User: The target is CRISPR-associated endoribonuclease Cas2, and the binder is an antibody Fv with a heavy and a light chain, each numbered sequentially.
Target sequence: MPRLLQDPRKAGHPILVLYDVGDDKCRTKVMTACKDYGLGRWQYSAYHGRLTGAARRELEIRLEKAMGASPGLIAILQLEQWQLDDATLIVGEAKNG
Starting design, our first baseline: VH: EVKLEESGGGLVQPGGSMKLSCAASGFRSRFYSFDWVRQSPEKGLEWVAEINKPGYPDAIHYAESVKGRFTVSRDDSKSSVYLQMNSLRAEDTGIYYCSGRHGLYWGQGTLVTVSA VL: QVVLTQSPGIMSASPGEKVTITCSASSSVESMYWFQQKPGTSPKLWIYSASELASGVPARFRGSGSGTSYSLTISRMEAEDAATYYCQQQGDDSATFGGGTKLEIK

This is the structural model for those sequences.
Amino acid sequence: MPRLLQDPRKAGHPILVLYDVGDDKCRTKVMTACKDYGLGRWQYSAYHGRLTGAARRELEIRLEKAMGASPGLIAILQLEQWQLDDATLIVGEAKNG
Amino acid sequence: EVKLEESGGGLVQPGGSMKLSCAASGFRSRFYSFDWVRQSPEKGLEWVAEINKPGYPDAIHYAESVKGRFTVSRDDSKSSVYLQMNSLRAEDTGIYYCSGRHGLYWGQGTLVTVSA
Amino acid sequence: QVVLTQSPGIMSASPGEKVTITCSASSSVESMYWFQQKPGTSPKLWIYSASELASGVPARFRGSGSGTSYSLTISRMEAEDAATYYCQQQGDDSATFGGGTKLEIK
């Protein structure tokens, strides 16, 4: 996978959402919420993008409702652009093609 | 199930002080931001203060009408949020609500009456 | 610093009527929240993200708008919808409620 850097000129702050949600239906709702807010998949159960403070507050409400009573954890990390720029990506390519 | 319960309201003279408490249960309060919101017949709902989650520099904010007089704080070991109110004025009279997760959760409110 | 102006302040509607409540912002906002409150009870989140219904809110409710102009619409008024409705914006360092709209049943 190529480097997944965000355009620092877009509004908002770099956001990383990581989740481990036990219930399959709740996990699908969490994924859908991330996509609806314009976050892109970084890897399995990890989404990234840029959100303003207003959008982040709304997503927090949406994710809490999506998780419901499911066991698990949702983490939302707000990063500074320099932390994203310093990220090390180690990418393995698919062997079949 | 998330529950918020305010306490500490009552009658106080102008210039006096009062401390409100908000007890949270059904979740770990350290993962949540909280607000204080007050209500009066004249002004309706009025946002008072916000206290964000620990772990980052605190994002505590106040309405201009209460800056310098009110202090919000939290003690996550007791799952509680507090509002210290000093130099109280008649216009601070109202029902004070504790709210969590950007308005998703609300307590039942505690009445504060500032009267001579 | 954003001022929210709700209109009307008070209104009555008969069962089955369409109801529209408006909320104007003094400057553009990114999102709008709506809260329902009945006498003697706490506010309840009713609509967030301008148009998303909170849990348990009947489908007859709709939120819409962007920028400086937002509305809450009830397609067909029911007696249980009688309440006061507040709009709210949430900013980086402050939040502001509208003055409220008291909706009564005729």
Structures and outcomes alike are computed, not measured: each change in binding reflects how a structure prediction model scores that variant's interface.

User: The first design carries heavy Y56R. Tyr56 sits in CDR-H2 and only grazes the target's Gln78. Is the Y56R variant a stronger or weaker binder than the baseline?

Advisor: Stronger, by prediction, so Arg56 joins the baseline. The modelled contacts don't explain why: the new side chain lies near the target's own Arg56, and two positive charges should repel.

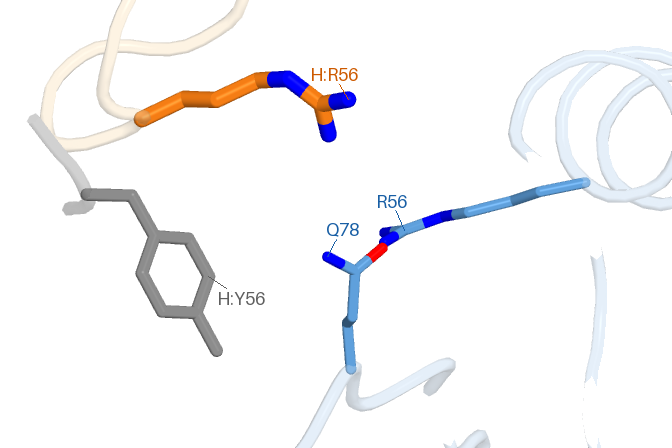
Heavy Y56R near target Arg56 and Gln78, with the old side chain in gray, the new one in orange and the target in blue. Here and below, any dashes link polar atoms that lie close in one sampled model; the description keeps to bonds found in a majority of the models.

User: Next come heavy Y32I + Y105M and light S55T. Heavy Tyr32 (CDR-H1) and Tyr105 (CDR-H3) both hydrogen-bond to the target's Glu64 and pack against it, while light Ser55 (CDR-L2) lightly brushes Lys65. Suppose all three were present. Would this become a poorer binder of the target?

Advisor: Yes, a far poorer one is predicted, and the baseline stays. The model no longer settles on a trustworthy placement, so there are no new contacts to read. Ile and Met can't replace a tyrosine side chain's hydrogen bond, which may matter beside a charged Glu64, but the three substitutions can't be separated.

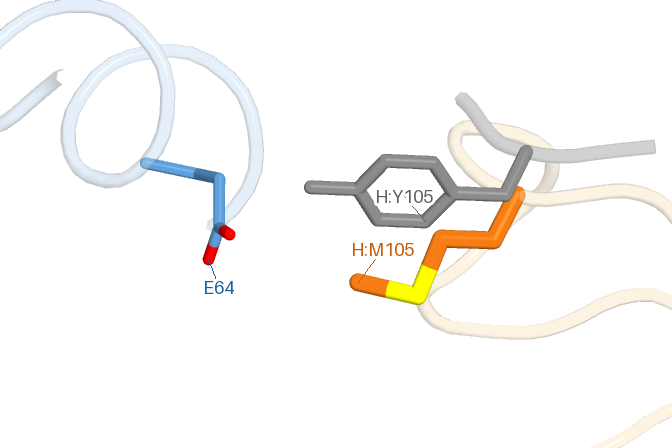
Heavy Y105M beside target Glu64.

User: Now heavy R101L, in CDR-H3. Arg101 forms salt bridges with the target's Glu60 and Glu64 and packs on Glu60. What is the effect of R101L on the affinity of the binder for the target?

Advisor: Predicted affinity increases, and Leu101 enters the baseline. Leu101 packs on Glu64. Heavy Arg28 now makes a salt bridge with Glu64, and its side chain hydrogen-bonds to the backbone of Gly68; light Ser31 loses its packing on Glu58. Perhaps Arg28 makes up for the lost charge pairing.

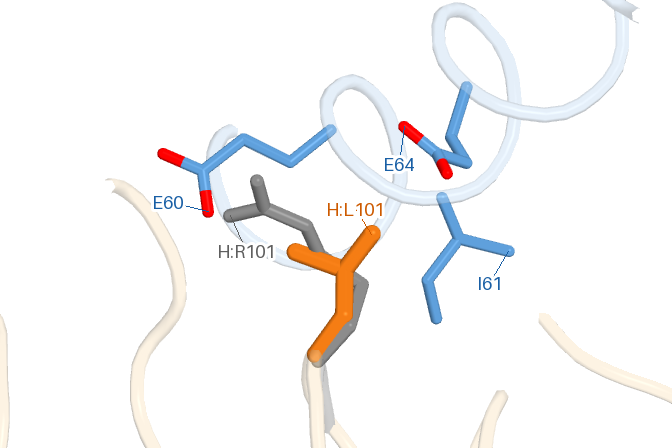
Heavy R101L near target Glu60, Ile61 and Glu64.

User: On the light chain, consider Q90R in CDR-L3. Gln90 makes only slight contact with the target's Arg57. Before I put Q90R on the order sheet, tell me: does it hurt binding to the target?

Advisor: No, it's predicted to be essentially neutral, and the baseline is unchanged. Residue 90 gains a hydrogen bond from its backbone to Arg57, but its new positive charge sits close to that arginine. Light Gly91 loses its own backbone bond to Arg57, and light Tyr48 its packing on Arg62. These gains and losses may roughly cancel.

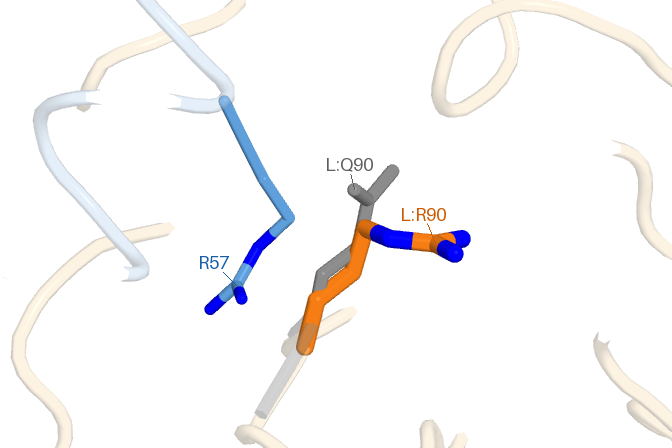
Light Q90R beside target Arg57.

User: The next design pairs heavy R28K with light S55T. Arg28, in CDR-H1, has the salt bridge to the target's Glu64 and the side-chain hydrogen bond to the backbone of Gly68; light Ser55 still just brushes Lys65. How does the pair look for binding?

Advisor: Poor; predicted binding deteriorates, and the baseline stays. Lys28 keeps the positive charge but holds no steady contact with the target. Light Thr55 touches Lys65 as lightly as Ser55 did, and heavy Leu101 gains packing on Ile61. Losing arginine's two interactions is the likelier cause, though the pair was not split.

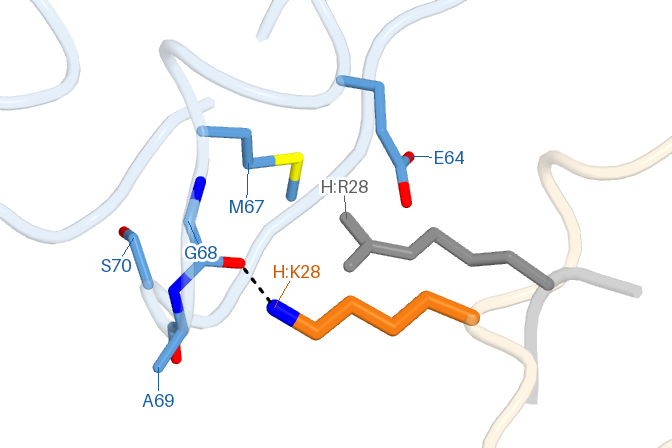
Heavy R28K near target Glu64, Met67, Gly68, Ala69 and Ser70.

User: Light G91R is next, also in CDR-L3. Gly91 gives a backbone hydrogen bond to the target's Arg57. Would G91R disrupt binding to the target?

Advisor: No, predicted binding looks undisturbed, though with no gain the baseline stays. Arg91 loses that bond and merely skims Arg57. The bond may contribute little, since light Q90R also cost it without a predicted penalty.

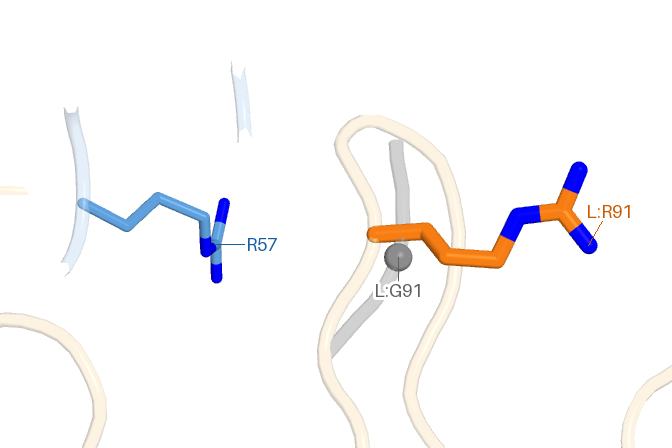
Light G91R beside target Arg57.

User: Now heavy E50Q and light A54G together. Glu50 is in CDR-H2 and Ala54 in CDR-L2, and neither has a steady contact with the target. Is this variant a stronger or weaker binder than the baseline?

Advisor: Stronger, the model predicts, and both substitutions are carried forward. Gln50 still touches nothing, Gly54 just reaches Lys65, and light Gln90 gains a backbone hydrogen bond to Arg57. These small changes don't clearly account for the gain. Removing a negative charge from a binder that faces several target glutamates might help, but the two substitutions are not separated.

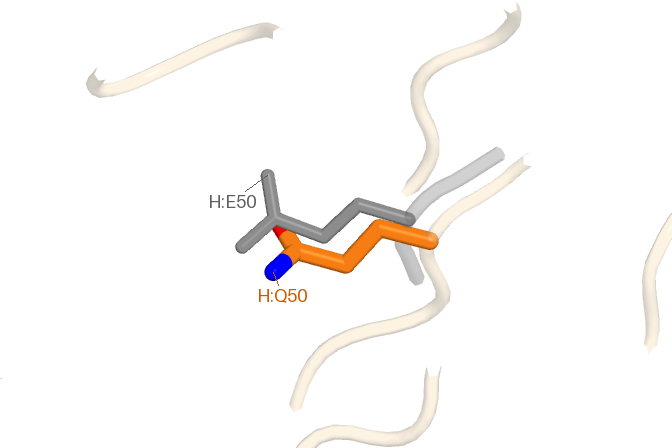
Heavy E50Q, with no target residue close enough to be drawn.

User: Back in CDR-H3, take heavy L101F. Leu101 packs on the target's Glu64. Suppose L101F were present. Would this binder become a poorer binder of the target?

Advisor: Yes, a poorer one by prediction, so Leu101 remains. Phe101 itself touches more, packing on Glu60, Ile61 and Glu64, and heavy Arg28 adds a hydrogen bond to the backbone of Glu64. But heavy Tyr32 loses both its hydrogen bond to Glu64 and its packing there, and heavy Leu104 comes off Ile61. The bulkier ring probably crowds out its neighbours.

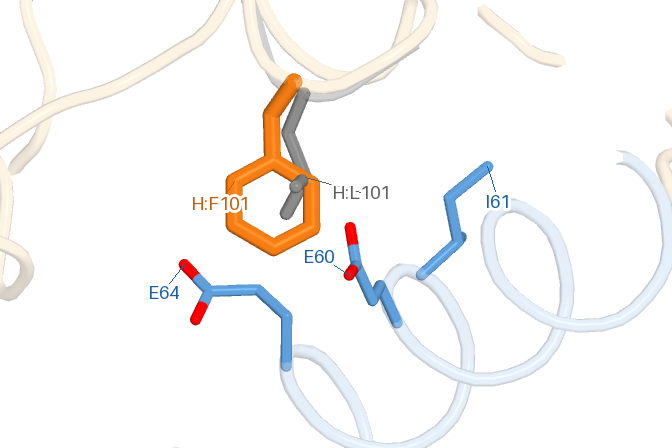
Heavy L101F near target Glu60, Ile61 and Glu64.

User: Light Q90R returns, now on the newer baseline, where Gln90 has a backbone hydrogen bond to the target's Arg57. What does it do to affinity this time?

Advisor: No discernible effect on predicted affinity, and Gln90 stays. Arg90 keeps the bond, as a backbone interaction can survive a change of side chain. Heavy Lys53 also gains a salt bridge with Glu60, with no overall benefit predicted.

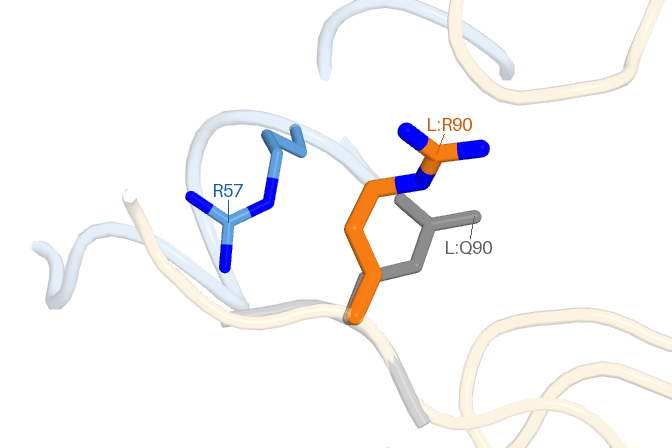
Light Q90R on the newer baseline, beside target Arg57.

User: Next is heavy L104K. Leu104, in CDR-H3, packs on the target's Ile61 and Glu64. Before it goes on the order sheet, does it hurt binding?

Advisor: Yes, predicted binding suffers badly, and Leu104 stays. The model finds no placement it trusts, so the new contacts can't be read. A likely reason is that lysine puts a charge where a greasy side chain had met Ile61.

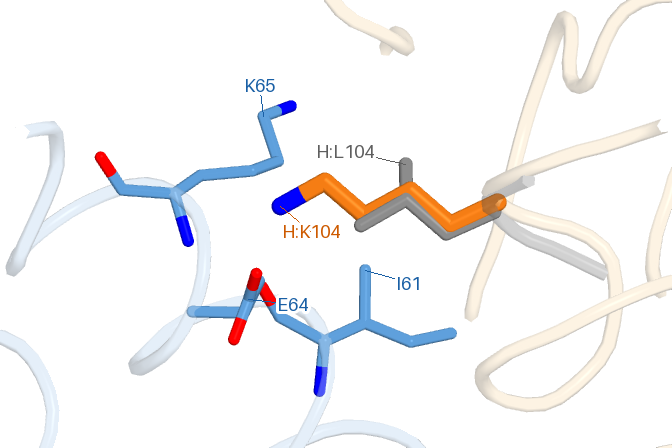
Heavy L104K, laid onto the earlier design's pose, near target Ile61, Glu64 and Lys65.

User: Light Y48H changes a framework residue. Tyr48 packs on the target's Ile61. How does Y48H look for binding?

Advisor: Poor; a large loss is predicted, and the baseline holds. His48 still packs on Ile61 and even gains a hydrogen bond to Lys65. Across the interface, however, heavy Tyr32 loses its packing on Glu64 and heavy Leu104 its packing on Ile61. The smaller, more polar histidine may support the surrounding packing less well.

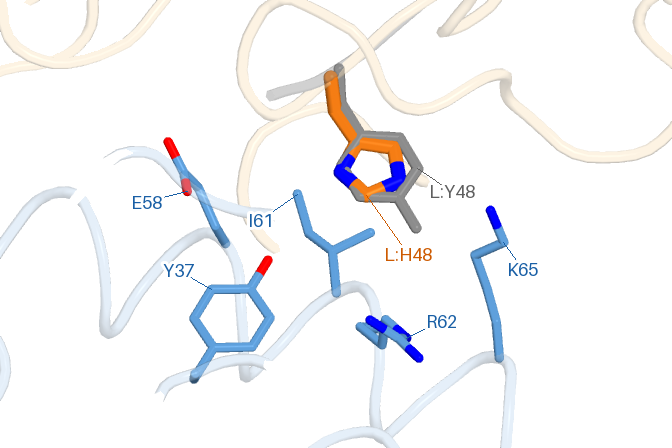
Light Y48H near target Tyr37, Glu58, Ile61, Arg62 and Lys65.

User: Heavy L104Q returns to the leucine that packs on the target's Ile61 and Glu64, this time with an uncharged replacement. Would it disrupt binding to the target?

Advisor: Yes, severe disruption is predicted, and Leu104 stays. Again there is no reliable placement from which to read contacts. Glutamine is neutral but polar, so the trouble at this position is probably not charge alone; the spot seems to need a greasy side chain.

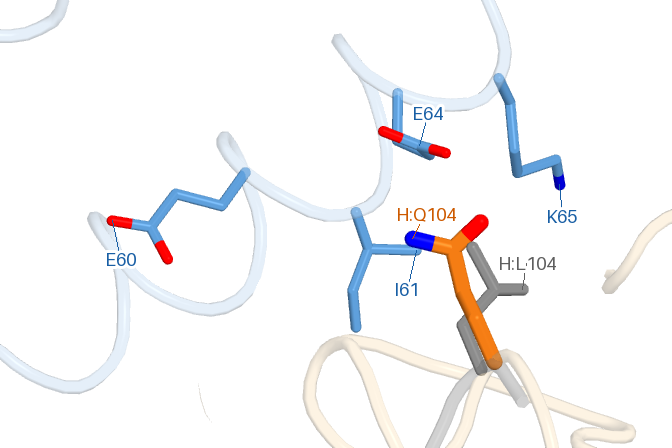
Heavy L104Q, laid onto the earlier design's pose, near target Glu60, Ile61, Glu64 and Lys65.

User: The next design combines heavy R28V + H102F with light Q90R. Arg28 packs on the target's Glu64, with a salt bridge to it and a hydrogen bond to the backbone of Gly68. His102, in CDR-H3, packs on Arg57 and Ile61 and hydrogen-bonds to Glu60. Light Gln90 has its backbone bond to Arg57. Is this variant stronger or weaker than the baseline?

Advisor: Weaker, by prediction, and none of the three is kept. Val28 has no steady contact. Phe102 packs on Arg57, Glu60 and Ile61 but loses the hydrogen bond. Arg90 keeps its backbone bond and packs on Arg57 despite the like charge. Heavy Lys53 gains a salt bridge with Glu60, and heavy Leu101 packs on Ile61. Since Q90R alone looked neutral, the lost polar contacts at 28 and 102 are the likelier cause, but which matters more is unresolved.

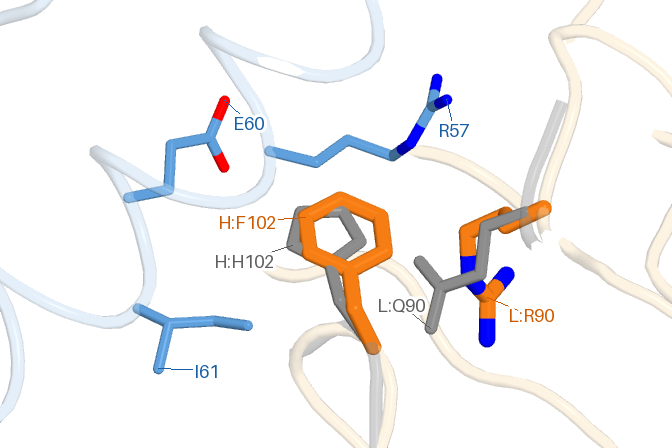
Heavy H102F and light Q90R near target Arg57, Glu60 and Ile61.

User: Now heavy S33A + G55S with light G54E. Ser33 (CDR-H1) and Gly55 (CDR-H2) have no steady contact with the target, and light Gly54 (CDR-L2) only grazes Lys65. Suppose all three were present. Would this become a poorer binder?

Advisor: No, a better one is predicted, and all three join the baseline. Light Glu54 packs on Lys65 and forms a salt bridge with it, while heavy Ala33 and Ser55 still make no steady contact. The new pairing of opposite charges is the most visible reason, though the substitutions were not tested apart.

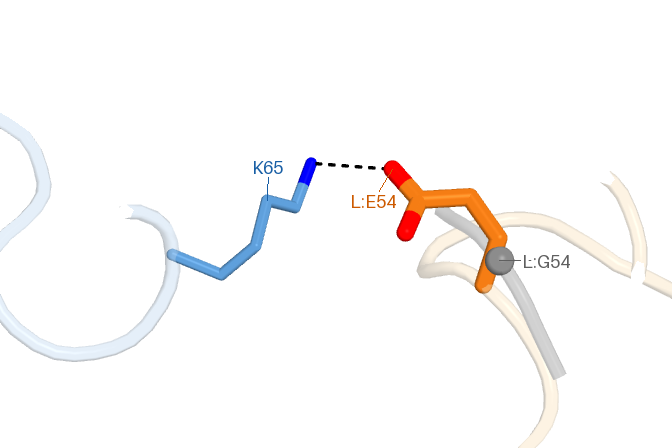
Light G54E beside target Lys65.

User: Light Q90E puts a negative charge where Gln90 holds its backbone hydrogen bond to the target's Arg57. What is its effect on affinity?

Advisor: Predicted affinity decreases, so Gln90 stays. Glu90 keeps the backbone bond, packs on Arg57 and gains a salt bridge with it, and light Tyr33 now packs on Glu58. On contacts alone this should look better, so they don't explain the result.

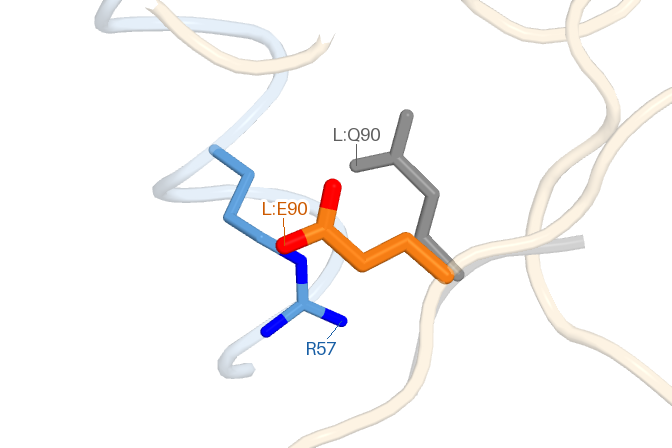
Light Q90E beside target Arg57.

User: Next, heavy L101T + L104I with light S49Q. Leu101 packs on the target's Glu64; Leu104 packs on Ile61, Glu64 and Lys65; light Ser49, in CDR-L2, hydrogen-bonds to Glu58. Does this combination hurt binding?

Advisor: Yes, predicted binding suffers heavily, and the baseline stands. No dependable placement emerges, so the new contacts are unknown. Thr101 is smaller and more polar than leucine, which may weaken the packing, but no single substitution can be blamed.

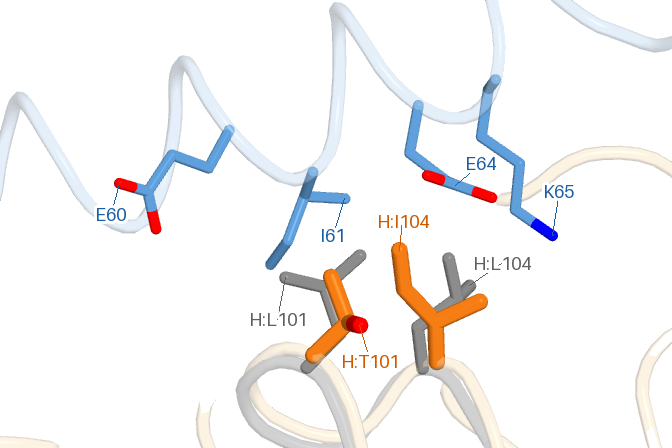
Heavy L101T and L104I near target Glu60, Ile61, Glu64 and Lys65.

User: Which design ends up best?

Advisor: The last baseline, predicted to bind far better than the start. It carries heavy S33A + E50Q + G55S + Y56R + R101L, and Glu in place of Ala at light 54.
Final design: VH: EVKLEESGGGLVQPGGSMKLSCAASGFRSRFYAFDWVRQSPEKGLEWVAQINKPSRPDAIHYAESVKGRFTVSRDDSKSSVYLQMNSLRAEDTGIYYCSGLHGLYWGQGTLVTVSA VL: QVVLTQSPGIMSASPGEKVTITCSASSSVESMYWFQQKPGTSPKLWIYSASELESGVPARFRGSGSGTSYSLTISRMEAEDAATYYCQQQGDDSATFGGGTKLEIK

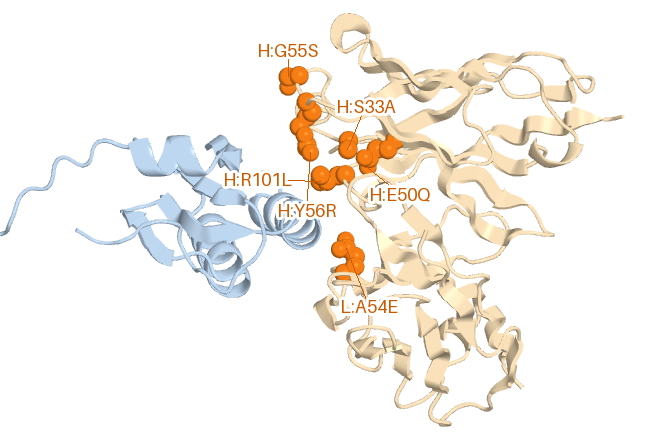
The whole final complex, with the target in pale blue, the binder in pale orange and the side chains that differ from the start as orange spheres.

User: So what does this target want from a binder?

Advisor: The predictions favor a greasy centre ringed by matched polar and charged contacts. At the centre is the target's Ile61, met by heavy Leu104 and light Tyr33, Leu45 and Tyr48. Keep Leu104, since lysine and glutamine each look very damaging there, and keep Tyr48 rather than histidine. At heavy 101, leucine is favored over both arginine and the bulkier phenylalanine.

Around that centre, the target's glutamates call for positive or hydrogen-bonding partners. Heavy Arg28, Tyr32 and Tyr105 serve Glu64, heavy His102 serves Glu60, and light Ser31 and Ser49 serve Glu58. Keeping them is the cautious choice, though their replacements were tried only in combinations. Light Glu54 suits Lys65, with the same doubt about its share of the credit.

Near the target's Arg57, light 90 accepts glutamine or arginine about equally, and light 91 tolerates arginine, but glutamate at 90 is disfavored despite its salt bridge. Heavy Arg56 is favored over tyrosine for reasons the contacts don't show. So avoid polar or charged side chains at heavy 104, avoid extra bulk at heavy 101, and don't judge a substitution by its own new contacts alone: several losing designs gained some while their neighbours lost theirs.